# Replacements in an antibody Fv against a Rhodococcus DUF3263 protein

The target is a DUF3263 domain-containing protein from an unclassified Rhodococcus.

Target sequence: MNDQEQRMIEYASQWMSYGGGDDEILAEFGLTPEQFYRRLLHLVSTPRVGGPNAKARGQLGRFSSKKVAAYATLRTAPIRR

Starting Fv, numbered sequentially along each chain (H: heavy, L: light; target residues have no prefix): VH: EVQLVQSGPELKKPGASVKVSCKASGYNFTKGAINWVRQAPGQGLEWMGWINTKKGKPTYADDFKGRFVFSLDTSVSTAYLQISSLKAEDTAVYYCERIYIQYNWGQGTLVTVSS VL: DIQVTQSPSSLSASVGDRVTITCITSTDEWQEANWYQQKPGKVPKLLISGTSILEPGVPSRFSGSGSGTDFTLTISSLQPEDVATYYCLQNYFPNRTFGQGTKVEIK

Modelled complex:
């Protein structure tokens, strides 16, 4: 797990109970919220050296999965016109 | 609908300055960021950097640290690119691109630097 | 100092051919790739975000994949309207770097 990936996990863990720190994700990581949560879901799908324990992976995985679904819906929403 | 409308073409002499504007509409300007991308005639795309529209904090690519300044006026939902001490090699189309949930491009601004 | 190289720099293929464009970085650290299409005289258009996410309105013959240092854009069946220059954009925080582009033509 590299430094950027560790920062992503730490950031999500810090803000998950507040609904996420979504407005700052682009500034902190250069990713859209959907990109961030898709990557995070991948990172927590398996145990990794230096990564979160099984309980934290479960929590982050469920949270990230919900976020991916919500943002994918927003990205693909029809444009009115 | 989301639109990014850039200021018109500029013809400048070497040593002058230029300020390109990128006016956004159709979304909350303080969410996301604005990329600045350069394309010299017949050449590829170059990422110049970006500015977070909530905090106003710019990040510059290494080759664009110095004469290039990103700024905002959030009261009119506008991002700016200022280039000082213009050189002939600054001749290019300059694009703004919105990044948030969706991606949107401005139409580009041609800046020509000629003696 | 991230170097991003696209391969090939240009290609010519027949309608219906499978076309693959690769984008390689000088670092093996985790990155995401976006893919852009630029037709002559037009502004760039985002095709693929986050390595593999197909943007709305983009035909399903386009796909993206990759990880680490190697990323690919694939056109499963080349169409005449796909004549363009294609760019990858590597997202390695806090920086982004475009590849040099790949010009695709119909022979």
């Amino acid at each position: 797990m590299n430094d950027q990936e560790q920062r992503m996990i730490e950031y999500a863990s810090q803000w998950m109970s507040y609904g996420g720190g979504d407005d700052e994700i682009l500034a902190e990581f250069g990713l859209t919220p959907e990109q961030f949560y898709r990557r995070l879901l991948h990172l927590v799908s398996t145990p990794r050296v230096g990564g979160p324990n099984a309980k934290a992976r479960g929590q982050l995985g469920r949270f990230s999965s919900k976020k991916v679904a919500a943002y994918a819906t927003l990205r693909t929403a029809p444009i009115r016109r | 609908e989301v639109q990014l409308v850039q200021s018109g073409p500029e013809l400048k002499k070497p040593g002058a300055s230029v300020k390109v504007s990128c006016k956004a509409s159709g979304y909350n300007f303080t969410k996301g960021a604005i990329n600045w991308v350069r394309q010299a005639p017949g050449q590829g795309l170059e990422w110049m950097g970006w500015i977070n529209t909530k905090k106003g904090k710019p990040t510059y690519a290494d080759d664009f640290k110095g004469r290039f300044v990103f700024s905002l006026d959030t009261s009119v939902s506008t991002a700016y690119l200022q280039i000082s001490s213009l050189k002939a090699e600054d001749t290019a189309v300059y694009y703004c691109e919105r990044i948030y949930i969706q991606y949107n491009w401005g139409q580009g601004t041609l800046v020509t630097v000629s003696s | 100092d991230i170097q991003v190289t696209q391969s090939p720099s240009s290609l010519s293929a027949s309608v219906g051919d499978r076309v693959t464009i690769t984008c390689i970085t000088s670092t093996d650290e985790w990155q995401e790739a976006n893919w852009y299409q630029q037709k002559p005289g037009k502004v760039p258009k985002l095709l693929i975000s986050g390595t593999s996410i197909l943007e709305p309105g983009v035909p399903s013959r386009f796909s993206g994949s990759g990880s680490g240092t190697d990323f690919t854009l694939t056109i499963s069946s080349l169409q005449p309207e796909d004549v363009a220059t294609y760019y990858c954009l590597q997202n390695y925080f806090p920086n982004r770097t475009f590849g040099q582009g790949t010009k695709v033509e119909i022979k």

All structures and binding effects here are computational predictions, not experimental measurements.

## Trial 1: L:S49->D/L:L54->V

What does L:S49->D/L:L54->V do to binding? Nothing notable; predicted binding holds steady.

Framework residue L:S49 only grazes Q35. Aspartate adds a hydrogen bond to Q35 and a salt bridge with R38, but sits near the like-charged E34. L:V54 gives up a faint contact with R75, and L:R96 loses its hydrogen bond to the G30 backbone. Gains and losses may cancel. The starting Fv remains the working design.

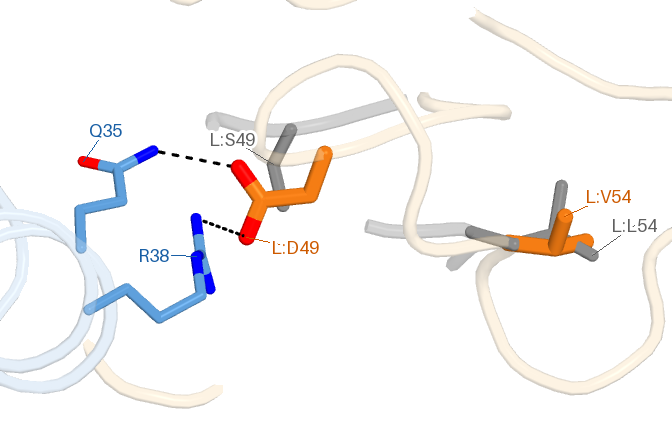
L:S49->D/L:L54->V beside Q35 and R38, with old side chains gray, new ones orange and target residues blue. Throughout, dashed lines are the polar contacts of just the one model drawn; the text goes by what most predictions agree on, which may be fewer bonds.

## Trial 2: H:A33->P/L:W30->L/L:L54->V/L:F93->L

What is the binding outcome of H:A33->P/L:W30->L/L:L54->V/L:F93->L? A large predicted reduction.

L:W30 lies against E5, M8, L31 and R39, while L:F93 covers A27 through G30. Leucines offer less surface than these rings, and proline may strain CDR-H1 near L26. The variant cannot be placed reliably on the target, so blame stays unassigned. It is dropped.

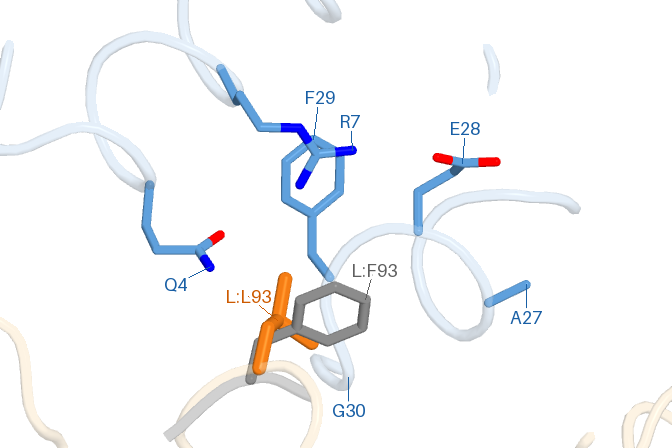
L:F93->L, overlaid on the earlier pose, with Q4, R7 and A27 through G30.

## Trial 3: H:G32->K/H:Y103->H/L:N34->S/L:S49->L

Is H:G32->K/H:Y103->H/L:N34->S/L:S49->L likely to gain or lose affinity? Likely to lose a great deal.

H:Y103 rests on T32 and hydrogen-bonds to Q35, a reach the shorter histidine may lack. The other three original residues only brush L26 or Q35. Without a dependable model of the complex, the cause is uncertain. The working design stands.

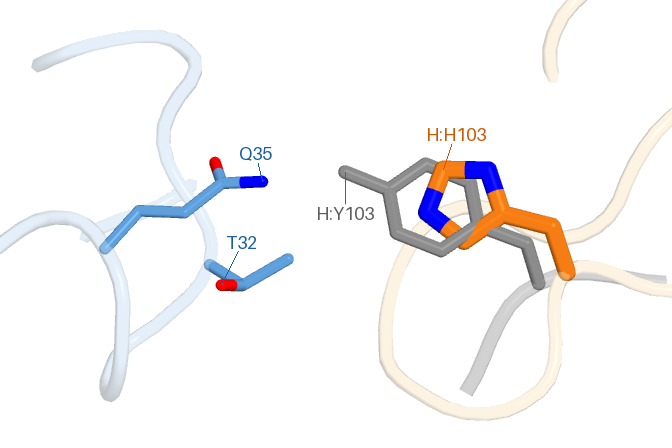
H:Y103->H, overlaid on the earlier pose, with T32 and Q35.

## Trial 4: H:I99->T

If the budget covers only improvements, does H:I99->T qualify? It doesn't; predicted binding goes down.

H:I99, in CDR-H3, makes a hydrophobic contact with L26. Threonine is smaller and more polar, which may weaken that contact in this setting, though its placement is unresolved. Isoleucine stays in the working design.

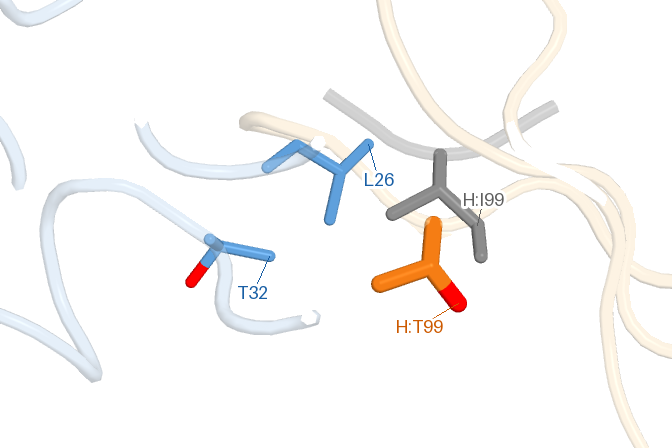
H:I99->T with L26 and T32.

## Trial 5: H:K54->R/H:Q102->R

Would H:K54->R/H:Q102->R strengthen the binder's grip? Yes, it is predicted to.

H:R54 keeps the lysine's salt bridge with E24. H:R102 keeps the glutamine's packing and backbone hydrogen bond at R75, and adds a bond to the A77 backbone. Arginine's long reach and multiple donors suit the exposed carbonyls where a helix ends. That may explain the gain, but neither replacement is tested alone. Both enter the working design.

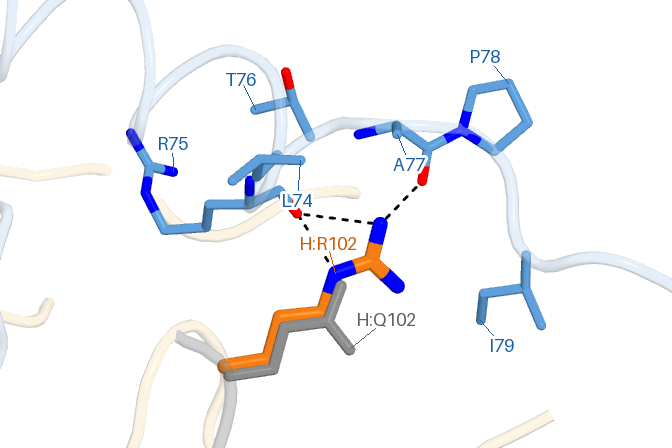
H:Q102->R with L74 through I79.

## Trial 6: H:Y103->K

What does H:Y103->K do to binding? It sharply weakens predicted binding.

A flexible, charged chain replaces the ring that meets T32 and the hydroxyl that meets Q35, and no trustworthy pose emerges. Together with trial 3, this suggests that tyrosine's shape matters here. It is retained.

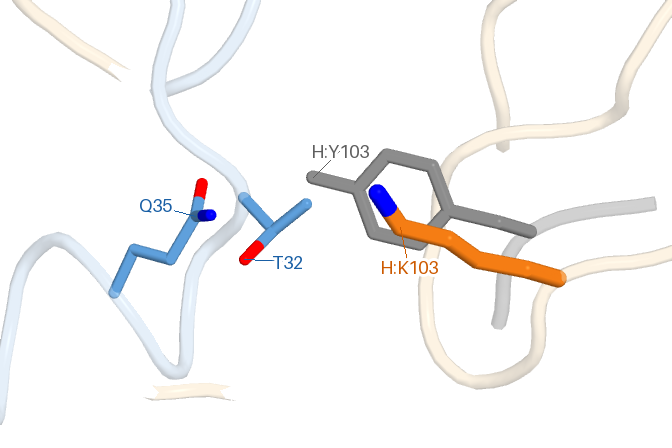
H:Y103->K with T32 and Q35.

## Trial 7: L:W30->P/L:N91->T

What is the binding outcome of L:W30->P/L:N91->T? A predicted reduction.

L:W30 now spans Q4, E5, M8, L31 and R39, far more than proline is likely to cover. Threonine may also miss the hydrogen bond from L:N91 to the G30 backbone. The variant's position is uncertain, and either loss could matter. Neither replacement is kept.

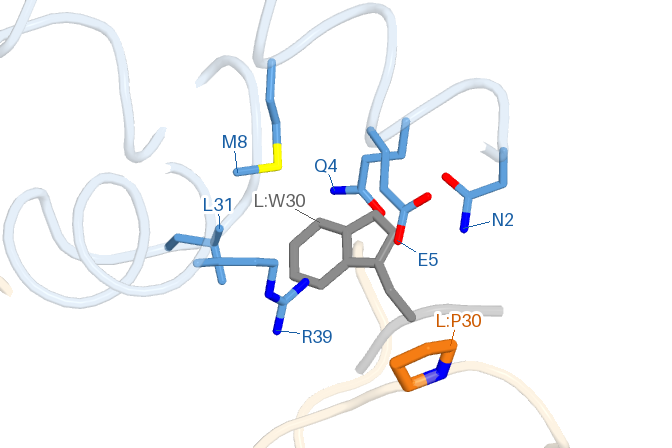
L:W30->P with N2, Q4, E5, M8, L31 and R39.

## Trial 8: H:Y100->H

Is H:Y100->H likely to gain or lose affinity? Likely to lose, and heavily.

H:Y100 leans on P33, and aromatic rings often stack well against proline. The smaller, more polar histidine may do this poorly, though the model offers no firm placement to check. Tyrosine stays.

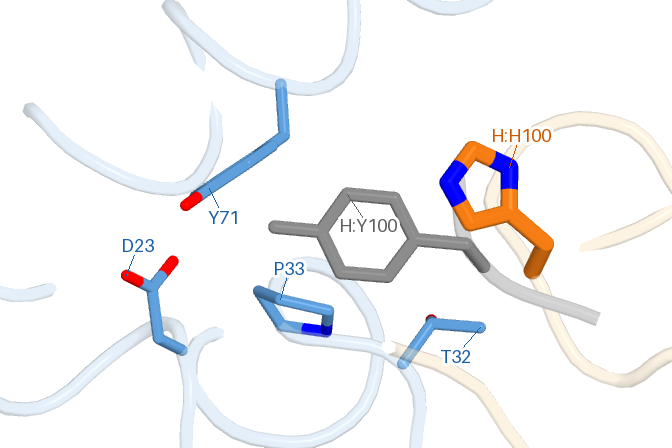
H:Y100->H with D23, T32, P33 and Y71.

## Trial 9: H:N52->D

Does H:N52->D earn a place on an improvements-only budget? It does; predicted binding goes up.

Both side chains merely skim A27 from CDR-H2, and the only other difference is a lost contact between H:E1 and I79. The contacts do not explain the gain. H:D52 joins the working design.

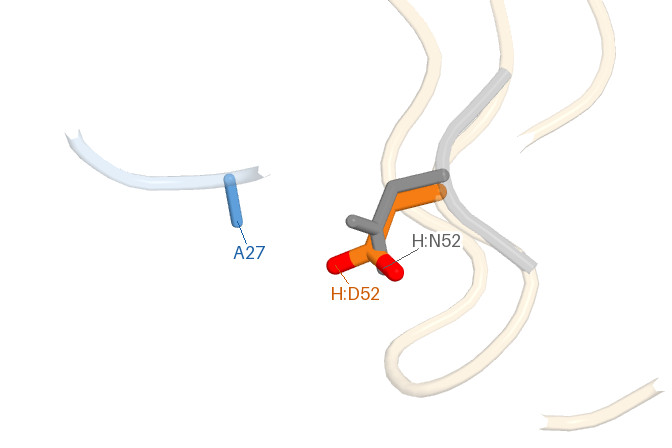
H:N52->D with A27.

## Trial 10: L:P94->F

Would L:P94->F tighten the grip? Yes, the predicted gain is large.

L:P94 has no consistent target contact. Phenylalanine reaches from CDR-L3 across A27, E28, F29 and G30, where a helix turns into a loop. Its neighbor L:F93 gives up G30 but gains M8 and L31. The two rings appear to share the surface, burying more nonpolar area. L:F94 is carried forward.

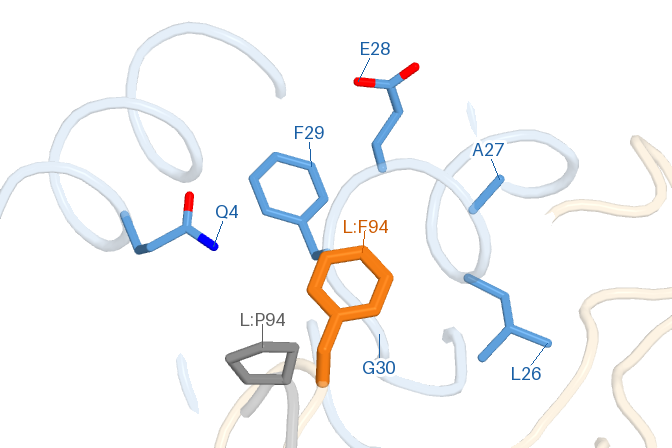
L:P94->F, with the old binder overlaid on the new pose, beside Q4 and L26 through G30.

## Trial 11: H:N28->T/H:R54->I/H:K55->Y/H:I99->T

What does H:N28->T/H:R54->I/H:K55->Y/H:I99->T do to binding? It strengthens predicted binding.

H:R54 and H:K55 surrender their salt bridges with E24 and, for the lysine, E28. In exchange, H:I54 nestles against D23 and A27, while H:Y55 covers A27 and hydrogen-bonds to E28. Close packing may be worth more than charge pairing on this acidic helix, though no replacement is isolated.

Position H:28 stays out of contact. H:I99 by now only brushes L26 and T32, as does threonine, which may be why the replacement from trial 4 can accompany a gain here. All four enter the working design.

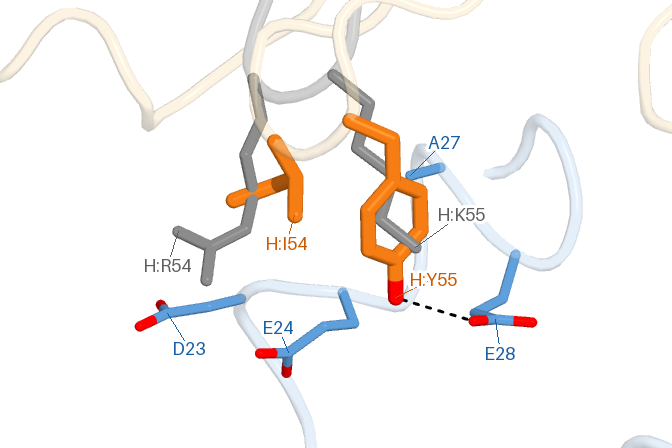
H:R54->I/H:K55->Y with D23, E24, A27 and E28.

## Trial 12: H:A33->V/H:R102->M/L:E32->Y/L:F94->Q

What is the binding outcome of H:A33->V/H:R102->M/L:E32->Y/L:F94->Q? A steep predicted reduction.

Methionine cannot make H:R102's side-chain hydrogen bonds. Tyrosine lacks the charge for the salt bridge between L:E32, also bonded to Q35, and R38. Glutamine makes position L:94 polar, and valine may crowd L26. With no reliable complex, these costs cannot be separated. The set is discarded.

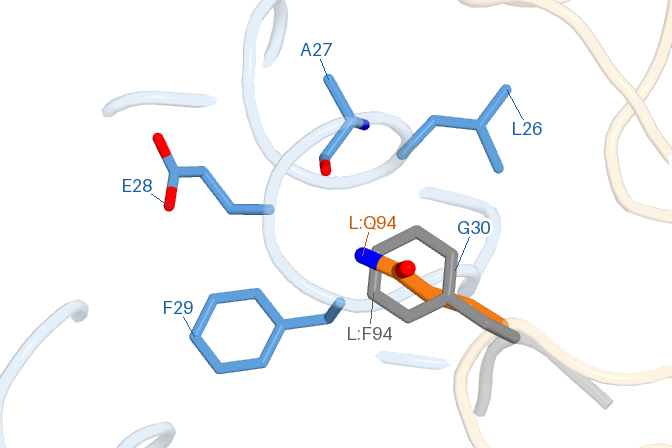
L:F94->Q, overlaid on the earlier pose, with L26 through G30.

## Trial 13: H:R102->P/L:P56->L/L:F93->H/L:F94->G

Is H:R102->P/L:P56->L/L:F93->H/L:F94->G likely to gain or lose affinity? Likely to lose substantially.

H:P102 still meets I79 but loses the bonds to the R75 and A77 backbones. L:H93 keeps Q4 while releasing M8, F29 and L31, and L:G94 hardly reaches the target. L:L56 loses faint contacts with R75 and T76. New contacts elsewhere, with R39 and H42, apparently cannot offset the combined losses. The working design is unchanged.

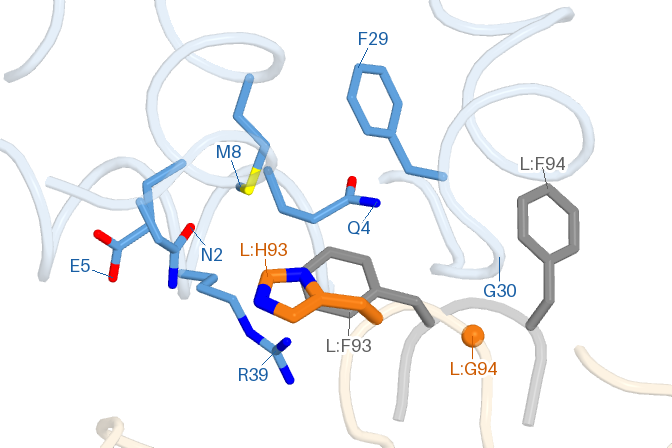
L:F93->H/L:F94->G with N2, Q4, E5, M8, F29, G30 and R39.

## Trial 14: L:F94->L

With funds only for improvements, does L:F94->L qualify? It doesn't; predicted binding is flat.

Leucine lets go of A27 and E28 but holds F29 and G30. Hydrophobic cover of these last two may therefore be what counts, with aromaticity optional. L:F94 remains.

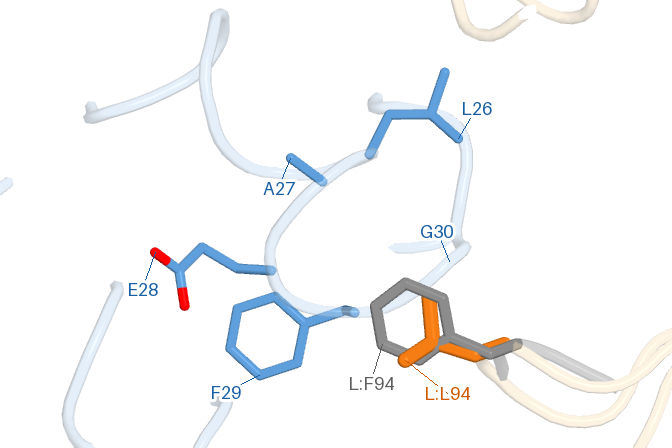
L:F94->L with L26 through G30.

## Trial 15: H:D52->S/L:W30->F

Would H:D52->S/L:W30->F strengthen the grip? No, it weakens the modelled grip.

H:S52 preserves the A27 contact. L:F30 keeps R39, adding a backbone hydrogen bond there, but trades L31 for H42. The hydrogen bonds from H:Y55 to E28 and L:E32 to Q35 disappear, and L:E29 approaches the like-charged E5. These shifts plausibly cost affinity, though either replacement could be responsible. Both are dropped.

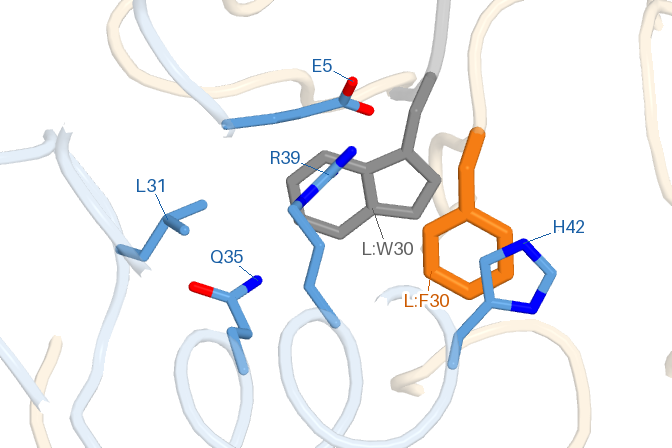
L:W30->F with E5, L31, Q35, R39 and H42.

## Trial 16: H:I101->V

What does H:I101->V do to binding? Very little; predicted binding holds steady.

Valine sits against Y71, L74 and R75 just as isoleucine does, so this helical patch seems to accept either branched hydrophobic side chain. The working design keeps H:I101.

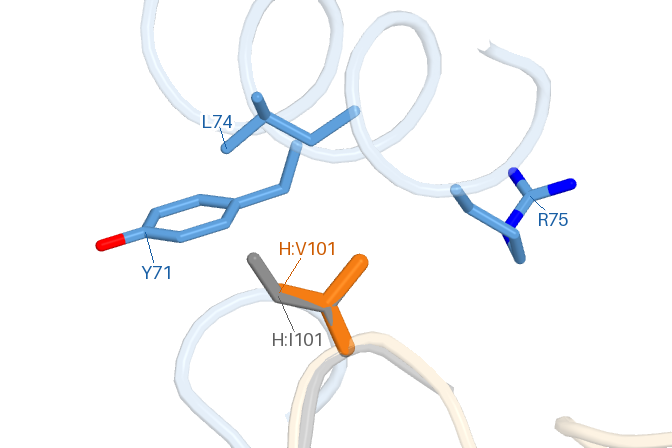
H:I101->V with Y71, L74 and R75.

## Trial 17: H:G32->D/H:D52->E

What is the binding outcome of H:G32->D/H:D52->E? A predicted reduction.

H:D32, like glycine, only grazes L26. The longer H:E52 moves from A27 to L26, and H:A33 loses its L26 contact. H:Y55 leaves A27 and E28 for E24. Carboxylates beside a leucine, along with this rearrangement, may explain the decline, but their shares are unknown. Neither is adopted.

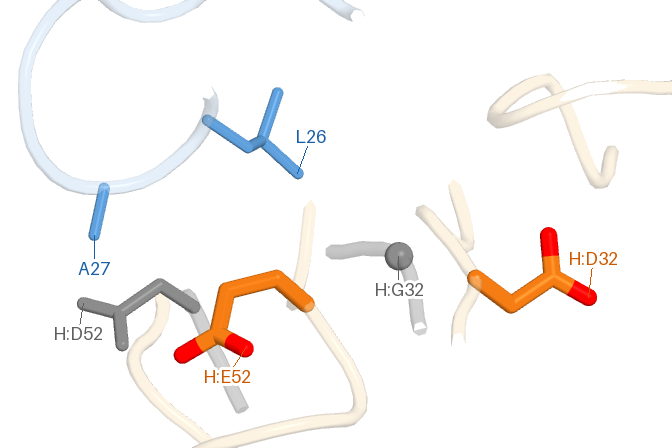
H:G32->D/H:D52->E with L26 and A27.

## The resulting design

The best design comes from trial 11 and carries H:N28->T/H:N52->D/H:K54->I/H:K55->Y/H:I99->T/H:Q102->R/L:P94->F. Its interface is modelled with confidence, and its predicted binding is far better than the starting Fv's.

Final sequence: VH: EVQLVQSGPELKKPGASVKVSCKASGYTFTKGAINWVRQAPGQGLEWMGWIDTIYGKPTYADDFKGRFVFSLDTSVSTAYLQISSLKAEDTAVYYCERTYIRYNWGQGTLVTVSS VL: DIQVTQSPSSLSASVGDRVTITCITSTDEWQEANWYQQKPGKVPKLLISGTSILEPGVPSRFSGSGSGTDFTLTISSLQPEDVATYYCLQNYFFNRTFGQGTKVEIK

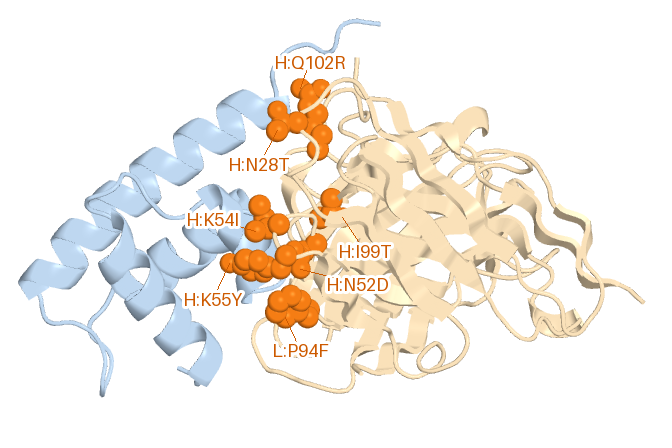
The final complex, with the target pale blue, the binder pale orange and side chains that differ from the start as orange spheres.

## What this target wants

The predictions favor hydrophobic cover around the turn from A27 to L31. The clearest gain comes from phenylalanine at L:94, where leucine does about as well. Aromatic L:F93 and L:W30 extend that cover toward M8 and R39. On the neighboring acidic helix, the favored combination has H:I54 and H:Y55 around A27, with a short acid at H:52 for reasons that remain unclear.

In CDR-H3, the predictions favor tyrosine at H:100 against P33, and isoleucine or valine at H:101 against Y71, L74 and R75. Tyrosine is also preferred at H:103, although it is not among the final model's main contacts. The best design has a long hydrogen-bond donor at H:102 for the R75 and A77 backbones, and an acid at L:32 for Q35 and R38.

The predictions argue most directly against histidine at H:100 and lysine at H:103. Shrinking L:W30 or L:F93, making L:94 polar or tiny, removing H:R102, and enlarging H:G32 or H:A33 near L26 also look unfavorable, though that evidence comes only from combined replacements.